# Tuning a minibinder against a Paenibacillus HAD hydrolase

The target is a HAD superfamily hydrolase from Paenibacillus, possibly just one domain of it: MKGRPQIVLDIAGVLLSNMSLTCWKDISQETNLSAESLRVHFAGIKRKLWTGMMREEEFWQSLKEMYPELSISRAKDILYNSIVPLPAAKYLERWSGSADIHLLSNHCKEWIEPKLSHLSSFTKSITISNQV

The starting design is an 87-residue minibinder: PLSDSQLRLLKHELKKHGSLDPEIELLSSADDGSAIYKIATILIKNSGEKEIVYFIVFFAGDDTDDDVRMMVDKILMWARRNGYIVN

Computed backbone of the complex, before any changes:
Amino acid sequence: MKGRPQIVLDIAGVLLSNMSLTCWKDISQETNLSAESLRVHFAGIKRKLWTGMMREEEFWQSLKEMYPELSISRAKDILYNSIVPLPAAKYLERWSGSADIHLLSNHCKEWIEPKLSHLSSFTKSITISNQV
Amino acid sequence: PLSDSQLRLLKHELKKHGSLDPEIELLSSADDGSAIYKIATILIKNSGEKEIVYFIVFFAGDDTDDDVRMMVDKILMWARRNGYIVN
């Protein structure tokens, strides 16, 4: 009759933070680049990256072409560390006791997959779409 | 948060593609205009059994009608992969 509830959660903005203005400020401090110009560049391509129309490596190549002085490895570290768990993430284990938990994202999987490894044991599925 | 017209679009697109009685509730919003919604809907499994499924989704403050449609596409892809009948 009643099955277990099915709860499907977006990852970015719900379980993990979206990139903040702090991320761009931190990157700009490493490179003499304007935080605003970095943010504007990202905003112009964000949709392609979230939908899988642009791969992560293409994003970094576009950024390097625009800003040749940028250390891609440092920018990656700063961006990756800016993505942190949000309050809802700490309830997933409890919720998994009474519901099937599924995670869903269009996000750049390379940025979020490492942050999700500890969640896999109490989630039923993880879907990261390259198509929208 | 989504505008009234965007909420209507979201509900319409869900219904069009096989979601039954979708109800959309704002859960939280932030100063930057972003918001988290709960979508409670009935989906039909390939077995014919109906289930209530809850989607917890995020929209940025500057999301457009196309972003709403992309969210619906993401939801439908999940449903197909998990054995639900959607168009």
């Amino acid at each position: 009759m009643k099955g277990r509830p099915q709860i499907v959660l977006d990852i970015a903005g719900v379980l993990l933070s979206n990139m903040s203005l702090t991320c761009w400020k931190d990157i700009s401090q490493e490179t003499n680049l304007s935080a605003e110009s970095l943010r504007v560049h990202f905003a112009g391509i964000k949709r392609k990256l979230w939908t899988g129309m642009m791969r992560e490596e293409e994003f970094w190549q576009s950024l390097k072409e625009m800003y040749p002085e940028l250390s891609i490895s440092r920018a990656k570290d700063i961006l990756y560390n800016s993505i942190v768990p949000l309050p809802a993430a700490k309830y997933l284990e409890r919720w998994s006791g009474s519901a099937d938990i599924h995670l869903l994202s269009n996000h750049c999987k390379e940025w979020i997959e490492p942050k999700l490894s500890h969640l896999s044991s109490f989630t039923k599925s993880i879907t990261i779409s390259n198509q929208v | 948060p989504l505008s009234d017209s965007q909420l209507r679009l979201l509900k319409h697109e869900l219904k069009k593609h096989g979601s039954l009685d979708p109800e959309i509730e704002l859960l939280s919003s932030a100063d930057d205009g972003s918001a988290i919604y709960k979508i409670a809907t009935i989906l039909i499994k390939n077995s014919g059994e109906k289930e209530i499924v809850y989607f917890i989704v995020f929209f940025a403050g500057d999301d457009t009608d196309d972003d709403v449609r992309m969210m619906v596409d993401k939801i439908l892809m999940w449903a197909r992969r998990n054995g639900y009948i959607v168009n």

The site centers on a target strand running from Q6 to D10. The binder's strand 3 lies alongside it, with Y54 and I56 making backbone hydrogen bonds, while binder F58 and I36 reach the target loop that follows. The binder's helix 2 covers neighboring strand residues, including target H102, L104 and T127, and extends to R47 on a target helix.

Every structure and outcome here is a model's prediction, plausible but never measured. Each candidate is made from the working design, the best one so far, and compared with it.

## 1. A60P

The first candidate carries A60P. Predicted outcome: no change in affinity.

Binder A60 sits in a loop just past strand 3 and has no lasting contact with the target. Proline restricts the backbone but only grazes target N18, apparently too little to matter. The working design keeps alanine.

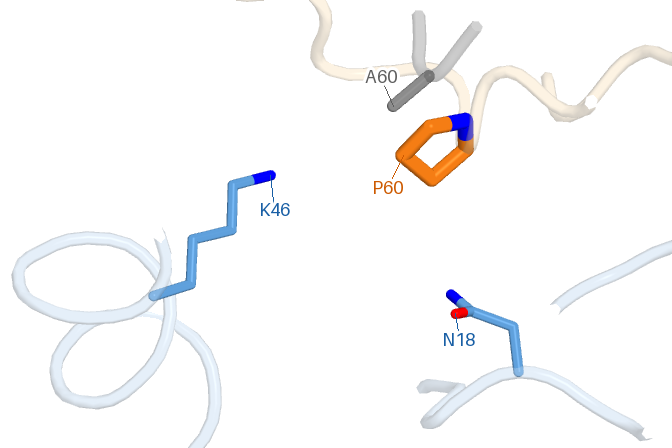
A60P near target N18 and K46, with the old side chain in gray, the new one in orange and target residues in blue. In every panel, a dashed line is a polar contact in that particular model; the discussion ignores those that don't recur across predictions.

## 2. F58N

Adding F58N to the binder should make binding no different.

On strand 3, F58 rests against target G13 and N18 and hydrogen bonds to D10 through its backbone. The smaller, polar asparagine keeps only the G13 contact. Elsewhere, binder V57 meets target D10, and binder I42 and I52 meet target M1. Either these offset the losses or the ring contributes little. F58 stays.

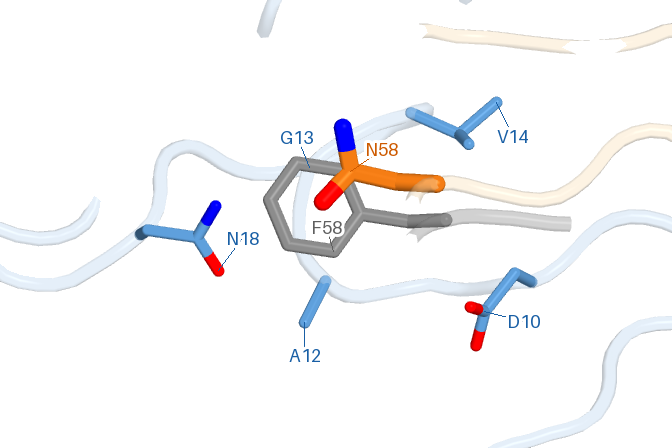
F58N beside target D10, A12, G13, V14 and N18.

## 3. D62S

D62S is evaluated for its effect on binding, and the computed call is neutral.

Neither aspartate nor serine at this binder loop position holds a contact with the target, so removing the negative charge has little to disturb. The mutation is not kept.

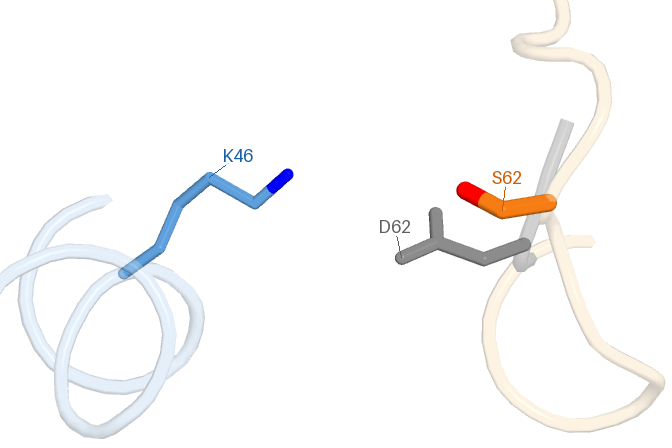
D62S with target K46.

## 4. I36L, D66F and K74Y

The variant with I36L, D66F and K74Y is set against the working design, and its predicted binding is indistinguishable.

On strand 2, I36 leans on target V14, whereas leucine only skims G13 and V14. On helix 2, F66 still touches target R47 but cannot form aspartate's salt bridge. Y74 likewise gives up lysine's salt bridge to target D10, along with the S105 contact, while staying against L104 and N106 and hydrogen bonding to S129.

Binder T64 gains a hydrogen bond to target R47, while binder M70 leaves R47 and binder W78 leaves target L104. Gains and losses may be cancelling. None of the mutations carries forward.

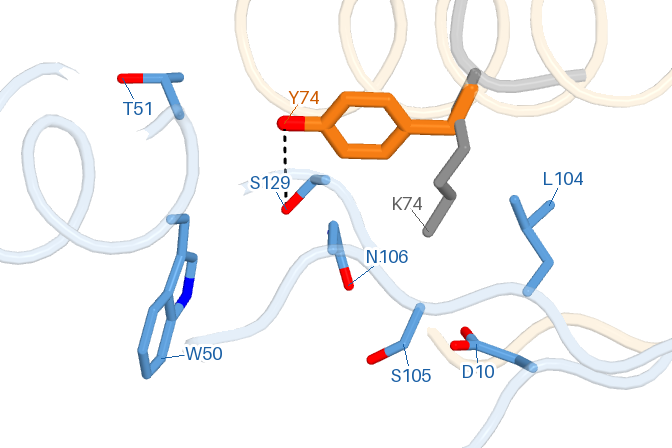
K74Y among target D10, W50, T51, L104, S105, N106 and S129.

## 5. I52V, D67E and K74R

With I52V, D67E and K74R, the binder's modelled affinity holds steady.

All are conservative swaps. Valine at 52, on strand 3, brushes target Q6 as isoleucine does. On helix 2, D67 has no regular partner, but the longer glutamate reaches target R47 to form a salt bridge. R74 preserves the bridge to target D10 and trades lysine's contacts with L104, S105 and N106 for one with S129. The extra charge pair brings no net benefit in this combination, and the working design is unchanged.

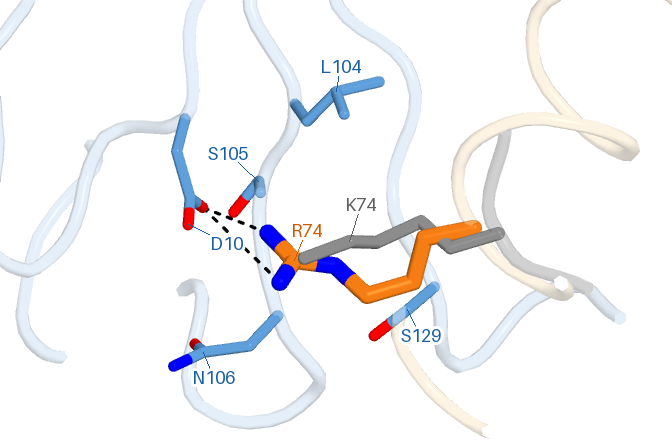
K74R with target D10, L104, S105, N106 and S129.

## 6. F58W

Next comes F58W. Predicted outcome: no change in affinity.

Tryptophan does what phenylalanine does, lying against target G13 and N18 with the backbone bond to D10 intact. Binder I42 and I52 again pick up target M1. Since a larger ring and a small amide fare alike, this spot seems tolerant of both size and polarity. F58 remains.

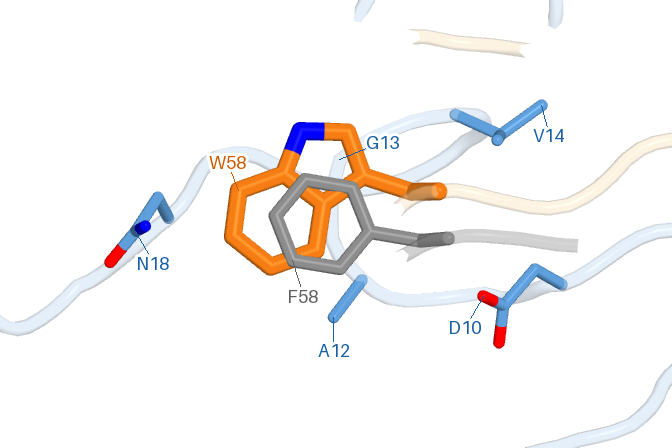
F58W beside target D10, A12, G13, V14 and N18.

## 7. K74A

Adding K74A to the binder should make binding tighter.

Lysine at this helix 2 position forms a salt bridge with target D10 and touches L104, S105 and N106. Alanine retains only L104, yet its neighbors gain. The backbone of binder M70 now hydrogen bonds to target N106. Binder W78 exchanges target L104 for T127 and adds a hydrogen bond to S125.

A plausible reading is that a long side chain here keeps the helix from settling against the target, and that burying lysine's charge costs much of what the salt bridge repays. That fits the lack of improvement with bulky tyrosine and arginine, although both came with other mutations. K74A enters the working design.

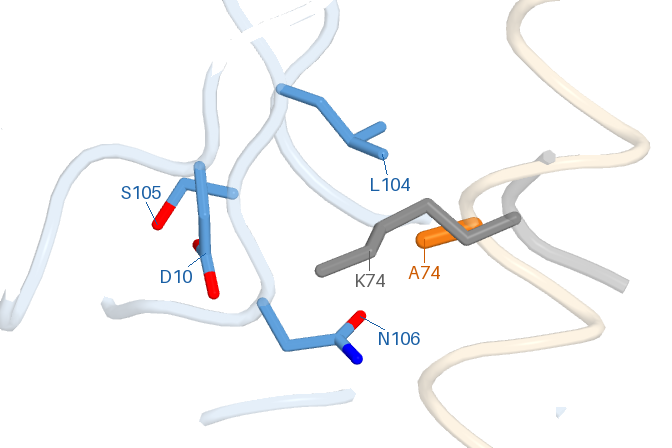
K74A facing target D10, L104, S105 and N106.

## 8. I52T

I52T is assessed for its effect on binding, and the prediction is favorable.

In the working design, I52 on strand 3 has no persistent target contact, and threonine only brushes target Q6. Threonine is branched like isoleucine, which suits a strand, and its hydroxyl may be more comfortable at the rim of the interface. The contacts themselves do not explain the gain. I52T is carried forward.

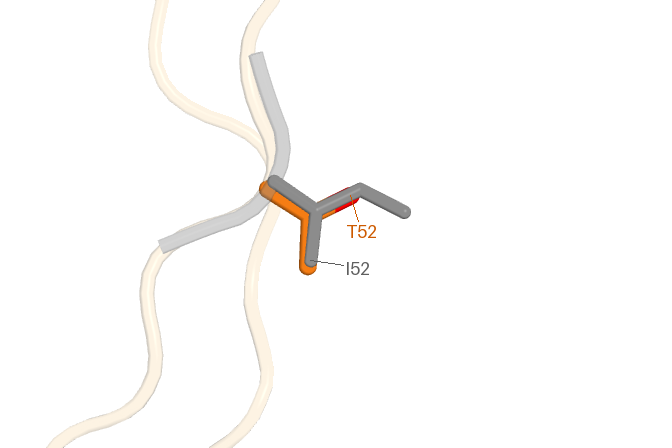
I52T, with no target residue close enough to be drawn.

## 9. D73N

Compared with the working design, the D73N variant is predicted to bind less well.

D73, on helix 2, makes glancing contact with target R47. Asparagine has nearly the same shape but no charge, and the contact disappears, while binder V57 gains one with target D10. The acid may be supplying an attraction to the arginine even without a settled salt bridge. D73 stays.

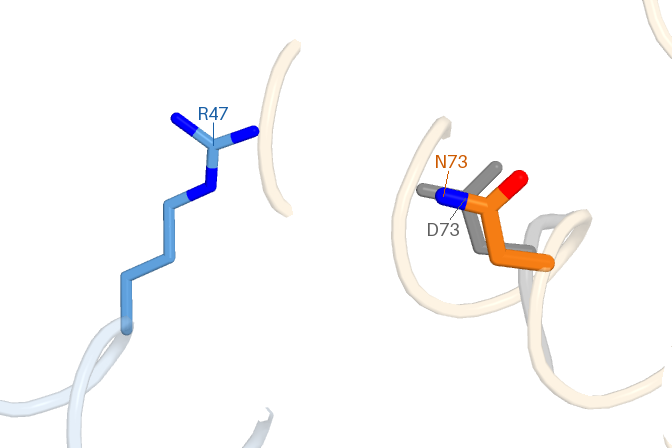
D73N near target R47.

## 10. D62E

When the binder is modified by D62E, its expected affinity stays level.

Glutamate lengthens this loop side chain but still finds no steady partner on the target. Together with the serine result, this suggests that position 62 has little say in binding. Aspartate is retained.

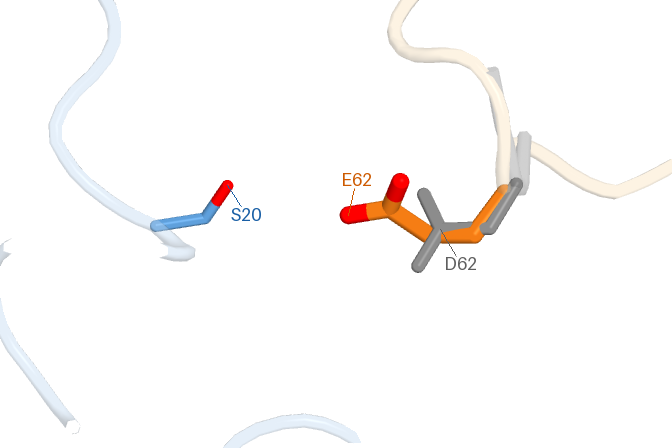
D62E with target S20.

## 11. M77T

This candidate carries M77T. Predicted outcome: loss of affinity.

From helix 2, methionine stretches across target T127 and S129. The shorter threonine reaches only T127, and a new contact between binder V57 and target D10 does not make up for it. Lost reach is a likely cause, and threonine's branching also suits a helix less well. The working design keeps M77.

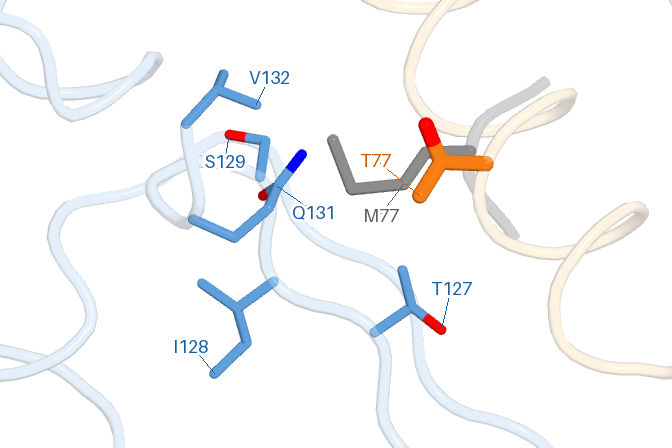
M77T opposite target T127, I128, S129, Q131 and V132.

## 12. F55H

Introducing F55H should leave binding much as it is.

F55, on strand 3, rests on target V8, and histidine's smaller, more polar ring does the same. Contacts lapse between binder I36 and target V14, and between binder Y54 and target I7, with no evident cost. Covering V8 does not appear to require phenylalanine specifically, but F55 stays.

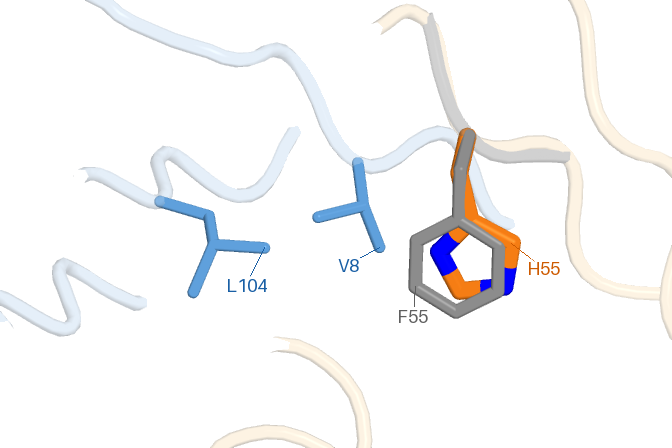
F55H beside target V8 and L104.

## 13. E51Y

For E51Y, the computed verdict on binding is neutral.

Glutamate at this strand 3 position only skims target R4 and Q6, while tyrosine settles against G3 and Q6. Binder T52 adds a backbone hydrogen bond with target Q6, extending the strand pairing. Binder V57 meets target D10, and binder Y54 loses target I7. The added contact near the target's N-terminus seems to buy little, and E51Y is left behind.

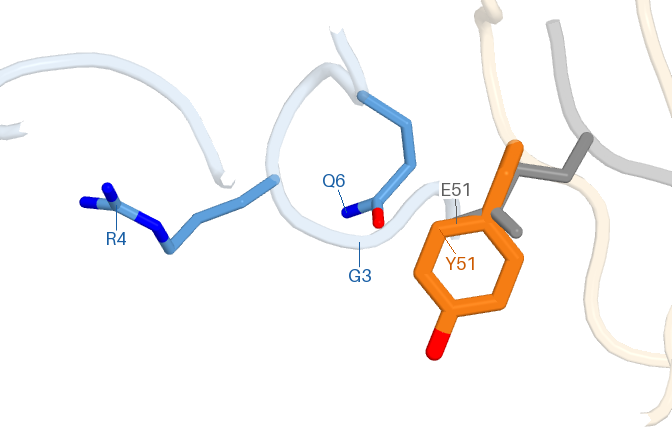
E51Y with target G3, R4 and Q6.

## 14. I56Y

Set against the working design, the I56Y variant shows comparable predicted binding.

I56 is central to the strand pairing, with backbone hydrogen bonds to target V8 and D10 and a side chain against L9. Tyrosine keeps all of this and also reaches target I7, just as binder Y54 lets go of it. One residue seems simply to take over from the other. I56 remains.

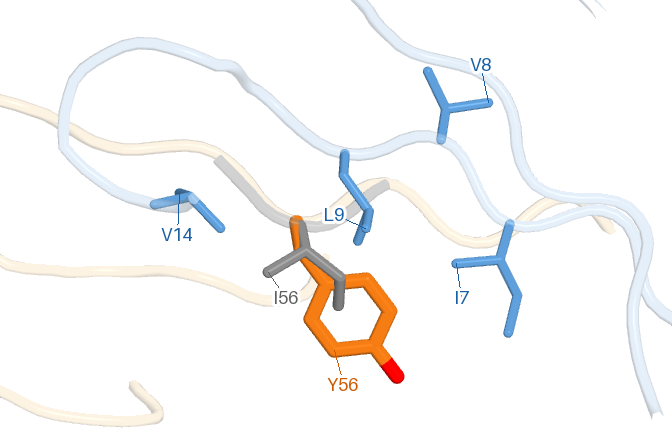
I56Y along target I7, V8, L9 and V14.

## 15. F55I, F58L and M70Q

With F55I, F58L and M70Q together, the binder's predicted affinity falls sharply.

I55 still covers target V8. L58 keeps the backbone bond to target D10 and the G13 contact, but loses A12 and N18. The largest shift is on helix 2, where M70 lies against target R47 and W50 and hydrogen bonds to N106 through its backbone. Glutamine loses all of these and touches T51 instead.

The salt bridge to target K46, which binder D67 makes in the working design, passes to binder D62. Binder I56 and V57 gain contacts with target V14 and D10, respectively.

M70Q is a reasonable suspect, since a polar amide is a poor substitute for methionine against tryptophan, and positions 55 and 58 have tolerated other changes. No candidate isolates it, however. All three mutations are dropped.

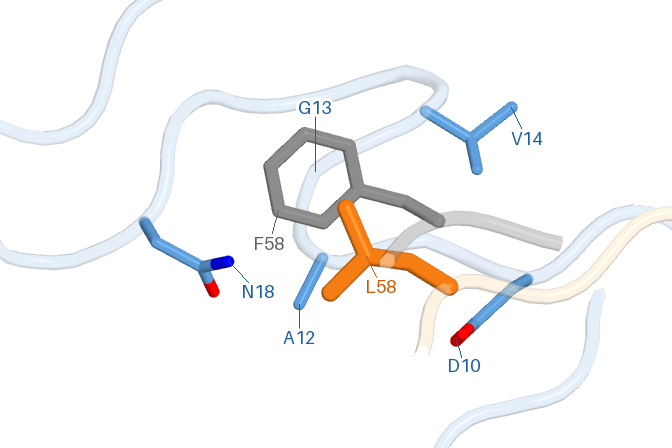
F58L beside target D10, A12, G13, V14 and N18.

## 16. D21K, L43I and A74V

Here the mutations are D21K, L43I and A74V. Predicted outcome: gain of affinity.

Binder positions 21, in a loop, and 43, on strand 2, make no sustained target contact before or after. At 74, alanine touches only target L104, while valine also reaches N106 and S129. Binder Y54 loses its contact with target I7.

Valine may fill the available space without the length of lysine, arginine or tyrosine. It is the most visible explanation, but the charge reversal at 21 or altered internal packing at 43 could contribute. All three join the working design.

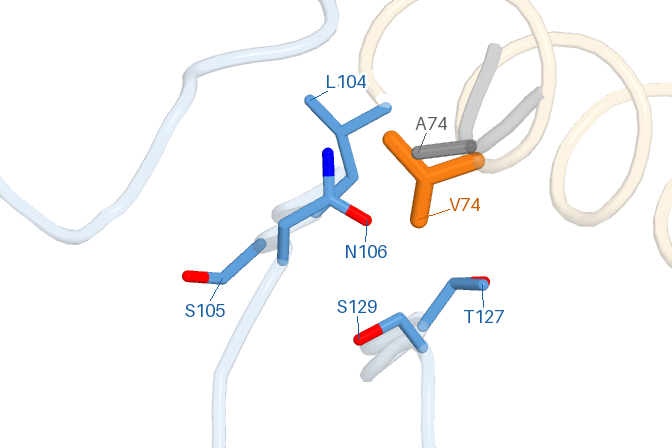
A74V among target L104, S105, N106, T127 and S129.

## 17. Y84F

Adding Y84F should make no difference to binding.

Y84, in a binder loop after helix 2, just grazes target Q6. Removing the hydroxyl ends that contact, which was probably contributing little. Tyrosine stays.

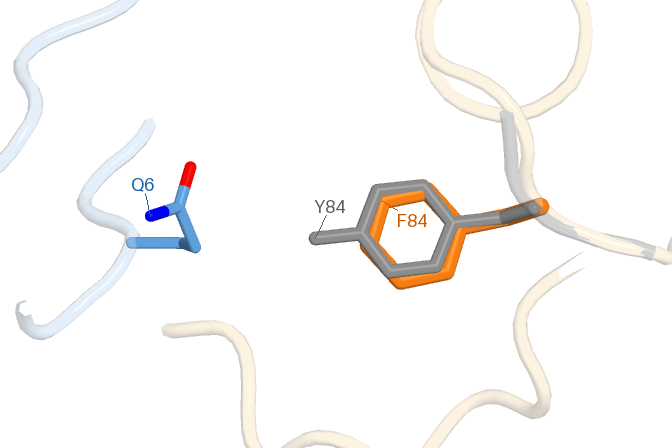
Y84F near target Q6.

## The final design

The best design is candidate 16, which differs from the start by D21K, L43I, I52T and K74V. It is predicted to bind far better than the starting design, and its interface is modelled with confidence.

Its sequence is: PLSDSQLRLLKHELKKHGSLKPEIELLSSADDGSAIYKIATIIIKNSGEKETVYFIVFFAGDDTDDDVRMMVDVILMWARRNGYIVN

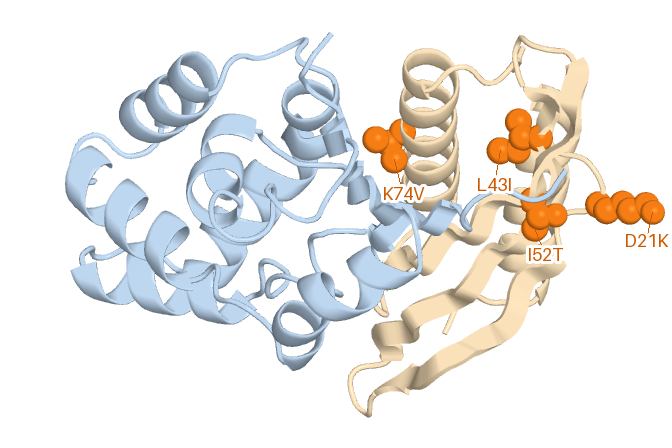
The whole final complex, with the target in pale blue, the binder in pale orange and side chains that differ from the start as orange spheres.

## What this target wants from a binder

The predictions favor a strand paired with the target's own, with a helix seated beside it. Binder Y54 and I56 hold target Q6, V8 and D10 through backbone hydrogen bonds. Side chains along this strand have latitude: histidine at 55, tyrosine at 56, and asparagine or tryptophan at 58 are each tolerated without being an improvement. At the rim, threonine is preferred to isoleucine at 52, for reasons that remain unclear.

Helix 2 looks more selective. Binder position 74 favors a small nonpolar side chain against target L104, even at the price of a salt bridge to D10. Long, flexible methionines suit 77, across target T127 and S129, and probably 70, against target R47 and W50. Binder W78, never mutated here, offers a broad ring to target V8, H102 and T127 and hydrogen bonds to H102 and S125, with binder R81 and N82 adding hydrogen bonds nearby. Acids at binder 66, 67 and 73 complement target K46 and R47, though only the one at 73 is tested alone.

The predictions argue against a long side chain at 74, shortening M77 to threonine, neutralizing D73, and combining F55I, F58L and M70Q. They give little reason to pursue the swaps tried at binder positions 51, 60, 62 and 84.